Researcher: The target is a DUF3291 domain-containing protein from Streptomyces, and the starting binder is a nanobody.

Target sequence: MPTLPWLPGADRSAAAPAGATGPPLVMASRLELRSLWSVPRFLLLSLVVLRQVRRSPGLIGTSLRAEPLKRTFWTLSAWRDQEALNTFDRTDPHARHVRRLGPGMRGSAFVFWSTERDQLPVTWDEARQRLDEQVNKETQGT

Starting binder sequence: EVQLVESGGGVVQPGGSLRLSCVASRIISIFSTKAWYRQTPGNQRDWLATINFFGNAKYADSVKGRFTVSRDNAKNTVYLQMNSLRPEDTALYYCRDFGGDYWGQGTLVTVSS

Co-folded model of the target and the binder:
């Protein structure tokens, strides 16, 4: 399983920066494509998104995992606070690439939790466990 | 403090249409799954539809084919297009965010002749 190891972001410092509006926020996701034919395009676009993410204000760090034969991709990122993440999600080119990916997506799950900077990076085992719990919560609400 | 605001409810005749909106505040992530529910007096909230970040939607059998959920991530807004409305669709309609378990206050839809 190819894993891009933890890459530090612009806000990598262990000390909380001035202007943070809360504790660090971790986001993890599992993204599933409809078809194996979508994998090469998804990987190409993910490199563009990764470049944008790494330059985003407030990013502490990020990691990616890929299961291309299962059409499944995993993201993990830690942000200074919720505001930093929300600013990123509305910034081109990420917003533009998300719209282009939508038709090829079979499913997605996102999970969020707060942590301390000295507990980063979180393990992929923890991230996957939290993603499974989130999927269960969303399924039980239906 | 209100984090989700539903709007677009009103009175409509059977067979009519309404479009509900749910505007999420800035602290609510656009990445999280959103859903629509409805509630009649004395009953639990019934799930209607769920939509993920990429726009993949699921529907309860009772509304499949009549209701369409959509989202505009730039506005942090989720919509429910309700067509072919029936008197039994009369309810208080709620928006839910799964990321932080937030609920709106609801918007009333009344379907009567």
């Amino acid at each position: 399983m190819p894993t891009l190891p933890w890459l530090p972001g612009a806000d990598r410092s262990a000390a909380a920066p001035a202007g943070a509006t809360g504790p660090p926020l971790v986001m993890a996701s599992r993204l599933e494509l409809r078809s194996l034919w979508s994998v090469p395009r998804f990987l190409l676009l993910s490199l563009v998104v990764l470049r944008q993410v790494r330059r985003s204000p407030g990013l502490i760090g990020t990691s990616l995992r890929a299961e291309p034969l299962k059409r499944t991709f995993w993201t993990l990122s830690a942000w200074r606070d919720q505001e930093a993440l929300n600013t990123f999600d509305r910034t081109d080119p990420h917003a533009r690439h998300v719209r282009r990916l939508g038709p090829g997506m079979r499913g997605s799950a996102f999970v969020f939790w707060s942590t301390e900077r000295d507990q980063l990076p979180v393990t992929w085992d923890e991230a996957r466990q939290r993603l499974d719990e989130q999927v269960n919560k969303e399924t039980q609400g239906t | 403090e209100v984090q989700l605001v539903e709007s677009g409810g009103g009175v409509v005749q059977p067979g009519g249409s309404l479009r509900l909106s749910c505007v999420a505040s800035r602290i609510i992530s656009i990445f999280s799954t959103k859903a629509w529910y409805r509630q009649t007096p004395g009953n639990q909230r019934d799930w209607l539809a769920t939509i993920n970040f990429f726009g993949n939607a699921k529907y309860a059998d009772s509304v499949k084919g009549r209701f369409t959920v959509s989202r505009d991530n730039a506005k942090n807004t989720v919509y429910l297009q309700m067509n072919s409305l029936r008197p039994e669709d009369t309810a208080l309609y709620y928006c839910r965010d799964f990321g932080g378990d937030y609920w709106g206050q609801g918007t009333l839809v009344t379907v009567s002749s």

The structures and the effects we discuss are all computed, the effects taken from a structure prediction model's view of the interface, and no experiment has confirmed any of them.

Numbering residues straight along each chain, the first trial has four substitutions: phenylalanine 53 to glutamine, phenylalanine 54 to tryptophan and asparagine 56 to aspartate in CDR2, and arginine 96 to asparagine in CDR3. Is this variant a poorer binder than the parent sequence?

Modeller: Yes, a much poorer binder is predicted, so the parent sequence stays. In the parent, the binder's Phe53 rests on the target's Val98 and Phe110, while Phe54 reaches Leu31, Val98, Leu101, Gly102, Met105 and Ser108. The Asn56 side chain hydrogen-bonds to the backbone of Met105, and Arg96 only grazes Gly141. The variant can't be placed reliably, so its contacts explain nothing. Polar glutamine replacing Phe53 on a greasy surface may contribute, but the four changes can't be separated.

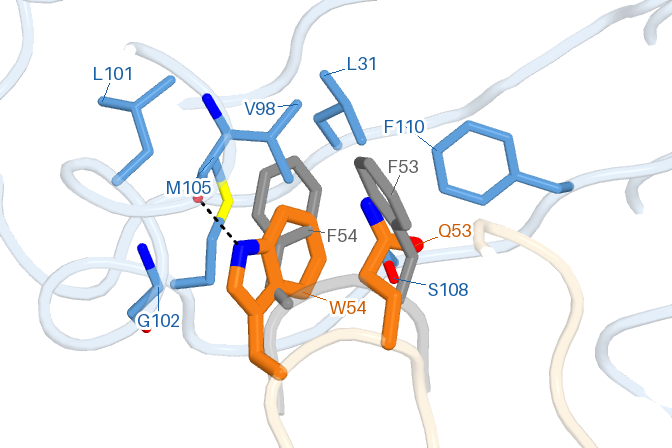
Phenylalanine 54 to tryptophan and phenylalanine 53 to glutamine near target Val98, Met105 and Phe110; old side chains are gray, new ones orange and target residues blue. Here and below, any dashes link polar atoms that lie close in one sampled model; the discussion ignores those that don't recur across predictions.

Researcher: Next is a single CDR2 substitution, phenylalanine 53 to leucine. Does it damage binding?

Modeller: It doesn't; binding is predicted to improve, and this becomes the parent sequence. Leu53 keeps the contacts Phe53 had, with the target's Val98 and Phe110, and the binder's Phe31 now also touches Phe88. Leucine is still hydrophobic, which probably explains why the site accepts it. The contacts don't clearly show why it does better.

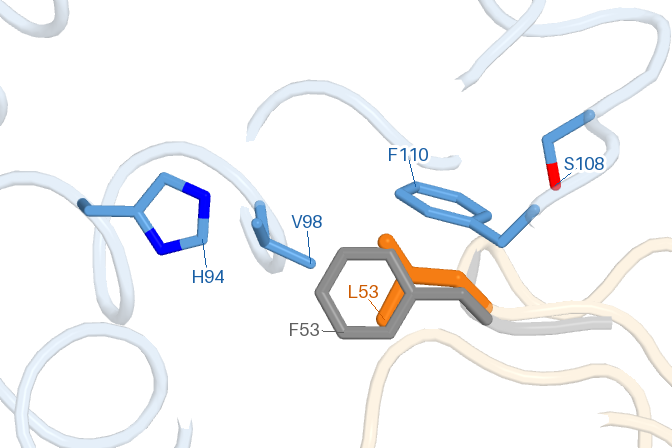
Phenylalanine 53 to leucine, beside target residues His94, Val98, Ser108 and Phe110.

Researcher: Now three together: leucine 53 to tryptophan, phenylalanine 54 to valine, and aspartate 101 to tyrosine in CDR3. Would you expect them to destabilise the complex?

Modeller: Yes, strong destabilisation is predicted, and the parent sequence is kept. Trp53 actually gains contacts, adding Gly102, Met105 and a hydrogen bond to Ser108. But Val54 retains only a faint touch on Gly102, out of the six target residues Phe54 covered. Asp101 gives up its salt bridge with the target's Lys137, though Tyr101 still packs there and hydrogen-bonds to Gln134. Valine is probably too small to fill Phe54's place, but the trial doesn't isolate that.

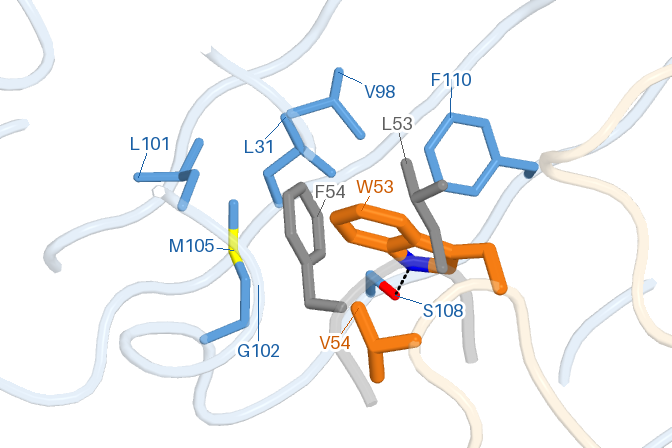
Leucine 53 to tryptophan and phenylalanine 54 to valine, near target Val98, Gly102, Met105 and Ser108.

Researcher: The next trial combines isoleucine 28 to histidine in CDR1, asparagine 56 to aspartate in CDR2, and arginine 96 to tyrosine and phenylalanine 98 to asparagine in CDR3. Is it true that binding would be unaffected?

Modeller: No, binding is predicted to drop sharply, and the parent sequence stands. There, Ile28 lightly touches the target's Asn86 and Arg90, Asn56 bonds to the Met105 backbone, and Arg96 is marginal. Phe98 packs against Lys137 and Glu138, and its backbone hydrogen-bonds to Gln134. The variant has no trustworthy placement to compare. Small, polar asparagine may be a weak substitute for Phe98's packing, but any of the four could be responsible.

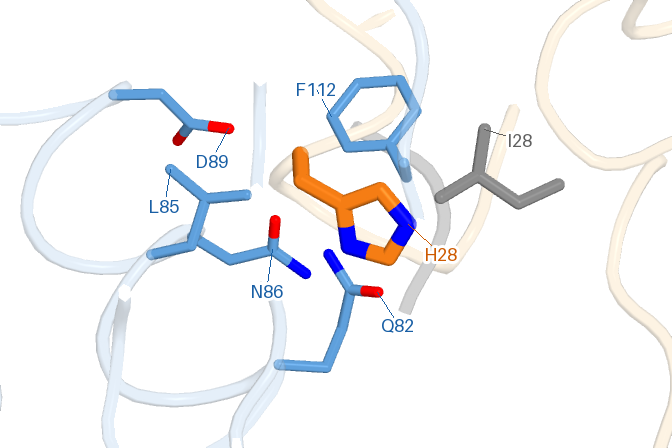
Isoleucine 28 to histidine, laid onto the earlier design's pose, near target Gln82, Asn86, Asp89 and Phe112.

Researcher: If we introduce phenylalanine 54 to methionine alone, should we expect the binder to improve?

Modeller: No, expect a steep predicted decline; the parent sequence is unchanged. Met54 still meets the target's Val98, Gly102 and Met105 but loses Leu31, Leu101 and Ser108. Elsewhere, the hydrogen bonds from Asn56 to Met105 and from the Phe98 backbone to Gln134 disappear. Because this is a single substitution, the effect belongs to position 54: methionine is hydrophobic, but it probably can't replace the broad aromatic ring.

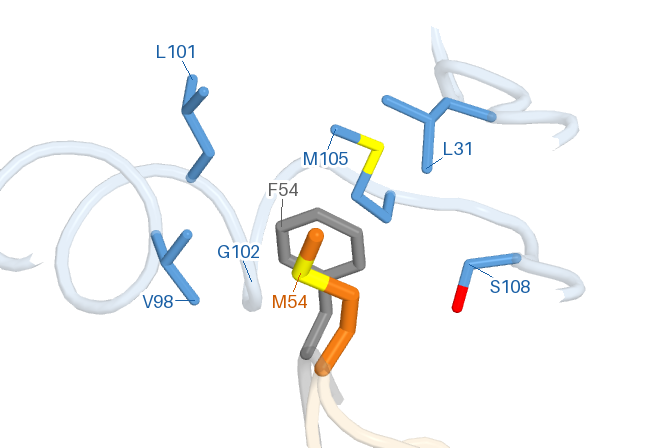
Phenylalanine 54 to methionine, beside target Leu31, Val98, Gly102, Met105 and Ser108.

Researcher: Take arginine 26 to leucine in CDR1 with arginine 96 to glutamine and aspartate 101 to serine in CDR3. Is that a poorer binder than the parent sequence?

Modeller: Yes, by a wide margin in the prediction, so the parent sequence remains. Leu26 keeps the backbone hydrogen bond to the target's Asn86, and residue 96 had little contact to lose. Ser101 touches nothing, where Asp101 had packed on Lys137 and paired with its charge. Thr33 also loses its contacts with Glu138. Serine carries no charge to answer Lys137, a likely part of the loss, though the three changes came together.

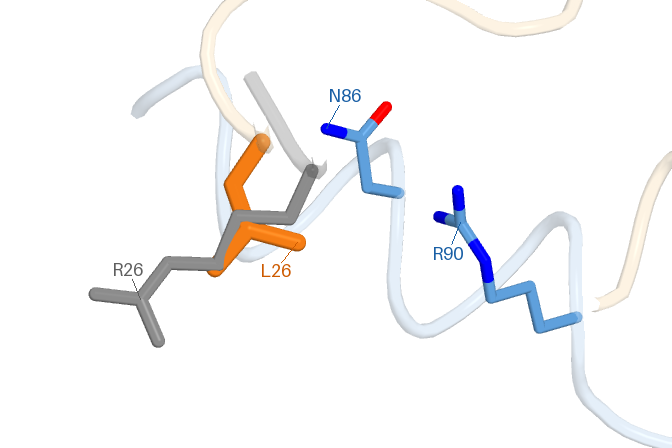
Arginine 26 to leucine, near target Asn86 and Arg90.

Researcher: Four more: isoleucine 27 to leucine, serine 29 to glycine and phenylalanine 31 to leucine in CDR1, plus asparagine 56 to aspartate in CDR2. Does this set damage binding?

Modeller: It does; binding is predicted to suffer badly, and the parent sequence holds. Residue 27 looks much the same, while Gly29 loses Ser29's packing on the target's Phe112. Leu31 keeps Asp89 and Phe110 but not Met27, Leu85, Phe88 or His94. Asp56 loses the hydrogen bond to the Met105 backbone, and the distant Asp101–Lys137 salt bridge goes too. Reduced hydrophobic cover around residue 31 is one plausible cause among several.

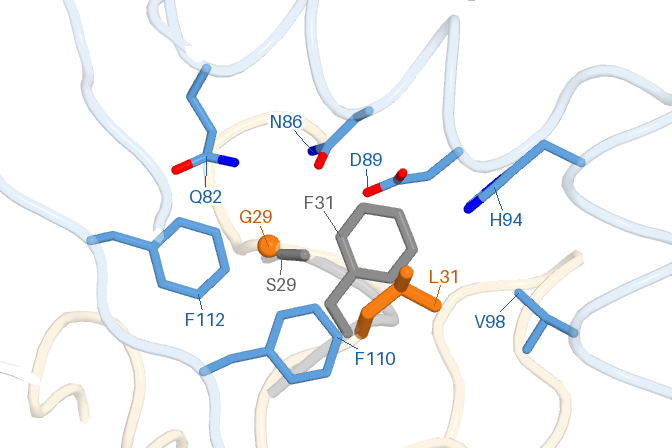
Phenylalanine 31 to leucine and serine 29 to glycine, near target Asp89, His94, Phe110 and Phe112.

Researcher: A single CDR3 substitution now, phenylalanine 98 to leucine. Would you expect it to destabilise the complex?

Modeller: Yes, the complex is predicted to be less stable, and the parent sequence stays. Leu98 keeps its backbone hydrogen bond to the target's Gln134 and its packing on Glu138, but no longer packs on Lys137. Asp101 loses its salt bridge with that same lysine, and the binder's Arg96 ends up near it, like charge facing like. Leucine is smaller and lacks the aromatic ring, so it probably covers this edge less well.

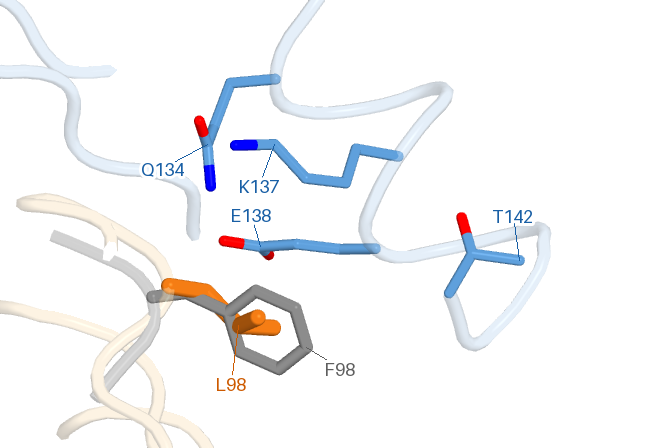
Phenylalanine 98 to leucine, beside target Gln134, Lys137, Glu138 and Thr142.

Researcher: Back in CDR1, threonine 33 to tyrosine. Is it true that this leaves binding unaffected?

Modeller: No, a large drop is predicted, and the parent sequence is retained. Thr33 packs on the target's Glu138 and hydrogen-bonds to it. The variant isn't placed with confidence, so we can't see what Tyr33 does instead. Tyrosine is far bulkier than threonine, and the space may not admit it.

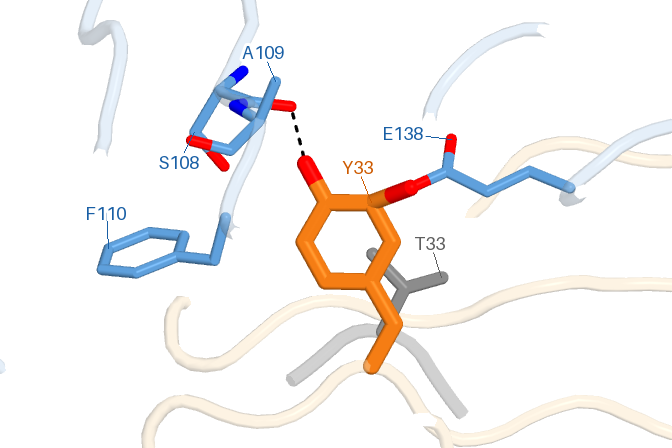
Threonine 33 to tyrosine, near target Ser108, Ala109, Phe110 and Glu138.

Researcher: If we introduce arginine 26 to glutamine and isoleucine 30 to histidine in CDR1, with arginine 96 to threonine in CDR3, should we expect improvement?

Modeller: No, expect a large decline by prediction; the parent sequence stands. His30 still packs on the target's Asp89 and adds a hydrogen bond to it. Against that, Gln26 loses the backbone hydrogen bond to Asn86, Thr96 makes no contact, Phe98 leaves Lys137, and Asp101 loses its salt bridge there. The lost charge pairing may outweigh the gain at residue 30, but the trial can't say which substitution causes it.

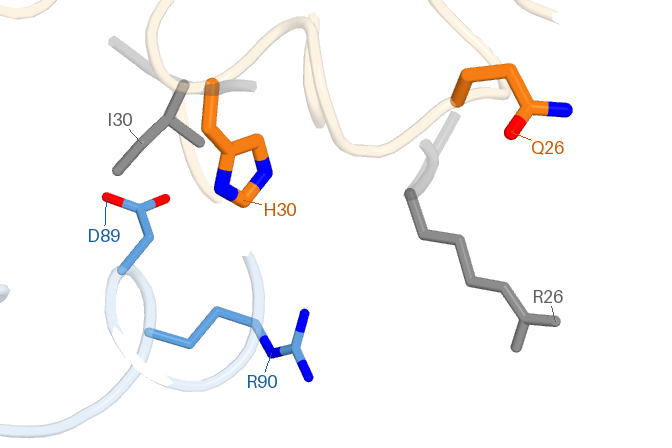
Arginine 26 to glutamine and isoleucine 30 to histidine, near target Asp89 and Arg90.

Researcher: Next, isoleucine 30 to arginine in CDR1, with asparagine 52 to glutamate and leucine 53 back to phenylalanine in CDR2. Is this a poorer binder than the parent sequence?

Modeller: No, a better one is predicted, and it becomes the parent sequence. Arg30 forms a salt bridge with the target's Asp89 and a hydrogen bond to Asn86, where Ile30 only packed on Asp89. Glu52 packs on Gly107 and hydrogen-bonds to Ser108, both side chain and backbone; Asn52 barely reached them. Phe53 touches Val98 and Phe110, as Leu53 did. The binder also shifts its pose. Arginine's positive charge suits Asp89, a likely help, but credit is shared among the three.

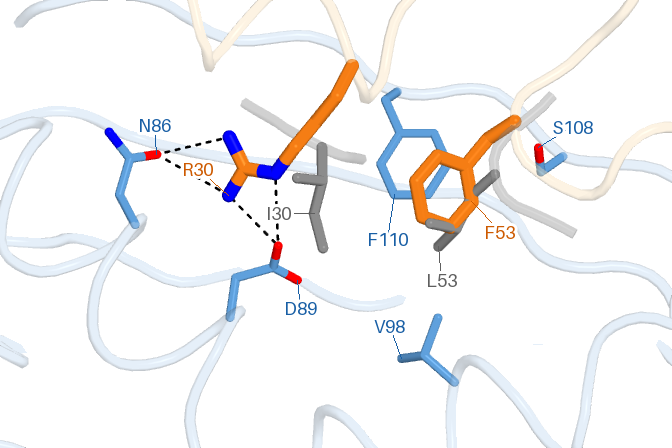
Leucine 53 to phenylalanine and isoleucine 30 to arginine, near target Asn86, Asp89, Val98 and Phe110.

Researcher: Now phenylalanine 53 to methionine in CDR2, with glycine 99 to lysine and glycine 100 to alanine in CDR3. Does this damage binding?

Modeller: It does, severely according to the prediction, and the parent sequence is kept. Met53 holds the target's Phe110 but loses Val98. Lys99 now lies against Phe112, Ala100 has no steady contact, and Arg30 loses its hydrogen bond to Asn86. A charged lysine on a greasy phenylalanine is a doubtful match, though the loss can't be pinned on it alone.

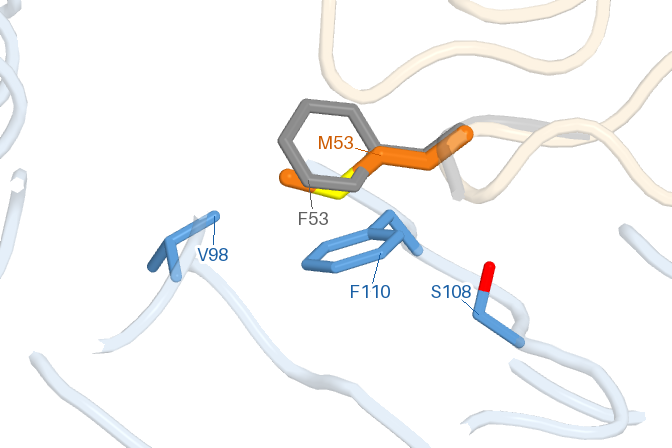
Phenylalanine 53 to methionine, beside target Val98, Ser108 and Phe110.

Researcher: Four again: isoleucine 27 to tyrosine, isoleucine 28 to glycine and arginine 30 to histidine in CDR1, and glycine 100 to glutamate in CDR3. Would they destabilise the complex?

Modeller: No, predicted stability stays about the same, so the parent sequence isn't replaced. Tyr27 packs on the target's Asn86 and hydrogen-bonds to Asp89. Gly28 gives up Gln82 and Phe112, and His30 keeps a hydrogen bond to Asp89 without the salt bridge. Glu100 finds no partner. Gains at residue 27 may offset losses at its neighbours.

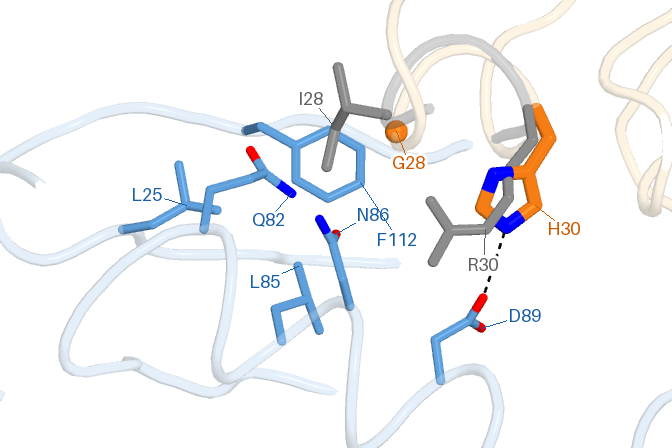
Arginine 30 to histidine and isoleucine 28 to glycine, near target Gln82, Asn86, Asp89 and Phe112.

Researcher: Then serine 32 to glycine, alone in CDR1. Is it true that binding is unaffected?

Modeller: No, binding is predicted to drop, and the parent sequence stays. Neither Ser32 nor Gly32 steadily touches the target, so direct contacts don't explain it. The Phe98 backbone loses a hydrogen bond to the target's Lys137, while Ile27 gains packing on Asn86. Glycine is more flexible, which may loosen the loop.

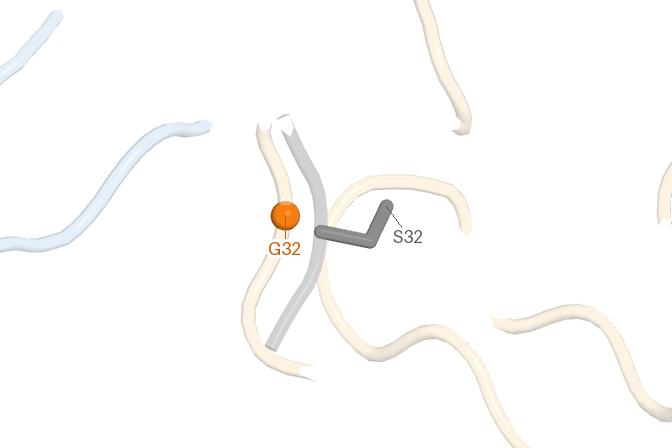
Serine 32 to glycine, with no target residue close enough to be drawn.

Researcher: If we introduce phenylalanine 31 to leucine in CDR1, glutamate 52 to aspartate and asparagine 56 to leucine in CDR2, and glycine 100 to methionine in CDR3, should we expect improvement?

Modeller: No, no meaningful change is predicted, and the parent sequence remains. Leu31 keeps the target's Asp89 and Phe110 but loses Phe112. Asp52 still hydrogen-bonds to Ser108. Leu56 swaps Asn56's hydrogen bonds, to Arg34 and the backbones of Met105 and Arg106, for packing on Met105 and Arg106. Met100 adds little. The pose shifts as well, so individual effects are blurred; aspartate sharing glutamate's charge may help explain why position 52 copes.

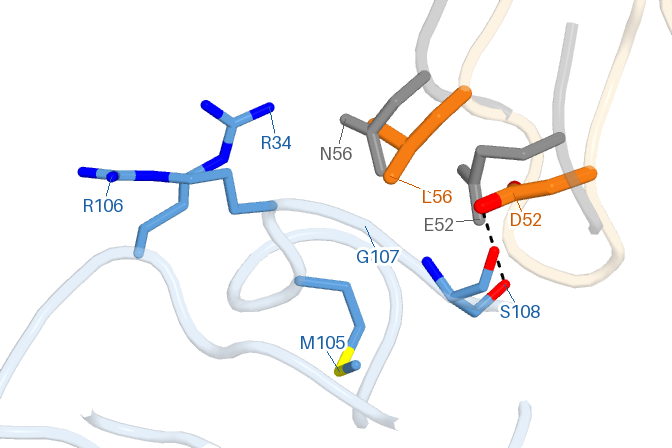
Asparagine 56 to leucine and glutamate 52 to aspartate, near target Arg34, Met105, Arg106 and Ser108.

Researcher: A small one in CDR1: isoleucine 28 to valine. Is it a poorer binder than the parent sequence?

Modeller: No, an equivalent binder is predicted, and the parent sequence is unchanged. Val28 packs on the target's Gln82 and Phe112 just as Ile28 does, and Ile27 picks up packing on Asn86. The two side chains are so alike in shape and greasiness that little change is unsurprising.

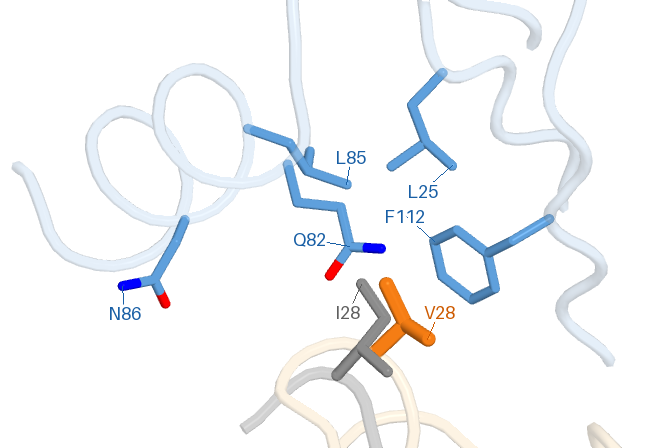
Isoleucine 28 to valine, near target Leu25, Gln82, Asn86 and Phe112.

Researcher: Now serine 29 to phenylalanine, phenylalanine 31 to leucine and threonine 33 to aspartate in CDR1, with phenylalanine 98 to tyrosine in CDR3. Does this damage binding?

Modeller: It doesn't; binding is predicted to improve, and this becomes the parent sequence. Phe29 packs on the target's Leu25, Gln82, Leu85 and Phe112, where Ser29 had no steady contact. Leu31 trades Phe112 for Met27. The pose shifts, and Arg26 gains a salt bridge with Glu83. There are costs: Asp33 sits near the like-charged Glu138, and Tyr98 loses Lys137 while keeping Gln134 and Glu138. Phe29's new hydrophobic contacts are a likely contributor, but not a proven one.

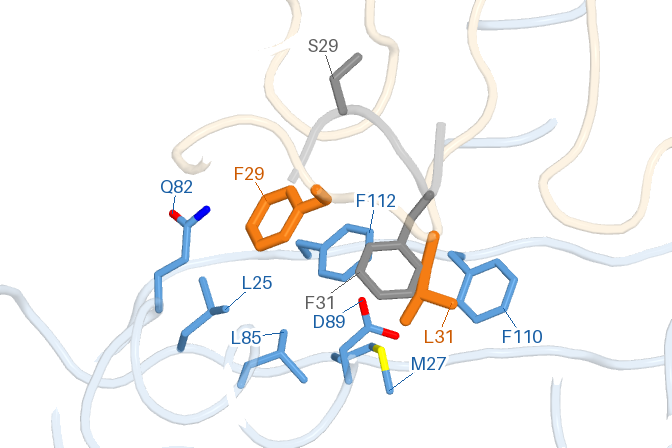
Phenylalanine 31 to leucine and serine 29 to phenylalanine, near target Leu25, Leu85, Asp89 and Phe112.

Researcher: And isoleucine 28 to leucine, phenylalanine 29 to leucine and serine 32 to aspartate, all in CDR1. Would you expect these to destabilise the complex?

Modeller: Yes, strong destabilisation is predicted, and the parent sequence stands. Phe29 has the most to lose, with its packing on the target's Leu25, Gln82, Leu85 and Phe112; Ile28 and Ser32 make only light contact. The variant has no dependable pose. Leucine may fill Phe29's site less fully, but the three changes aren't separated.

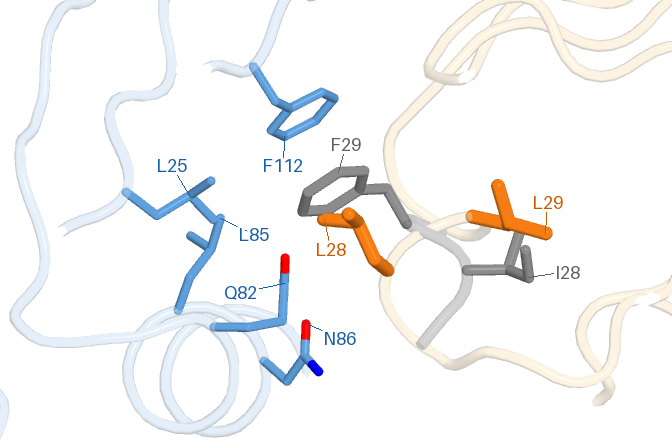
Isoleucine 28 to leucine and phenylalanine 29 to leucine, near target Leu25, Gln82, Leu85 and Phe112.

Researcher: Which sequence is the overall best?

Modeller: The parent sequence from the serine 29 to phenylalanine trial, predicted to be far better than the starting binder. It differs from the start at six positions: Phe29, Arg30, Leu31, Asp33, Glu52 and Tyr98.

Final binder sequence: EVQLVESGGGVVQPGGSLRLSCVASRIIFRLSDKAWYRQTPGNQRDWLATIEFFGNAKYADSVKGRFTVSRDNAKNTVYLQMNSLRPEDTALYYCRDYGGDYWGQGTLVTVSS

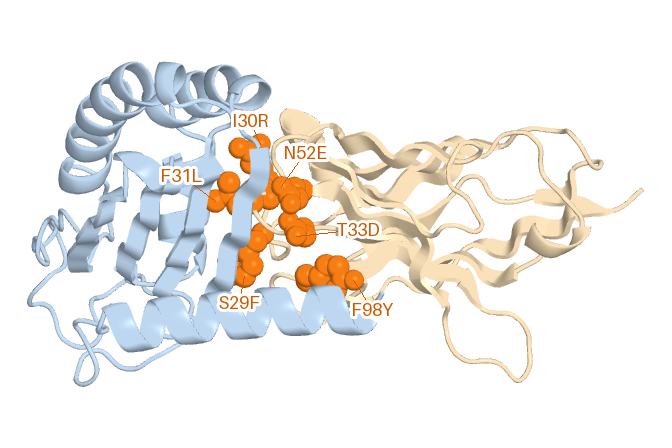
The whole final complex, with the target pale blue, the binder pale orange, and side chains that differ from the start as orange spheres.

Researcher: So what does this target want from a binder?

Modeller: The predictions favor a greasy centre with matched charges around it. Position 54 wants phenylalanine, over the target's Val98, Gly102 and Met105: methionine alone costs a great deal, and valine and tryptophan appear only in losing sets. Position 53 accepts leucine or phenylalanine; glutamine, tryptophan and methionine all arrive in losing company. Phenylalanine at 29 looks valuable against Leu25, Leu85 and Phe112, while position 31 tolerates leucine in some settings.

For charge, arginine at 30 suits Asp89, and aspartate at 101 suits Lys137. Glutamate at 52 reaches Ser108, with aspartate a possible stand-in. Arginine at 26 can pair with Glu83, and both sets that replace it do badly.

At the edge, position 98 favors an aromatic residue, phenylalanine or tyrosine, over leucine. Avoid tyrosine at 33 and glycine at 32, each predicted to hurt on its own. Be wary of aspartate at 56, which appears only in strongly losing sets, though never alone; asparagine there can hydrogen-bond to Arg34 and the Arg106 backbone.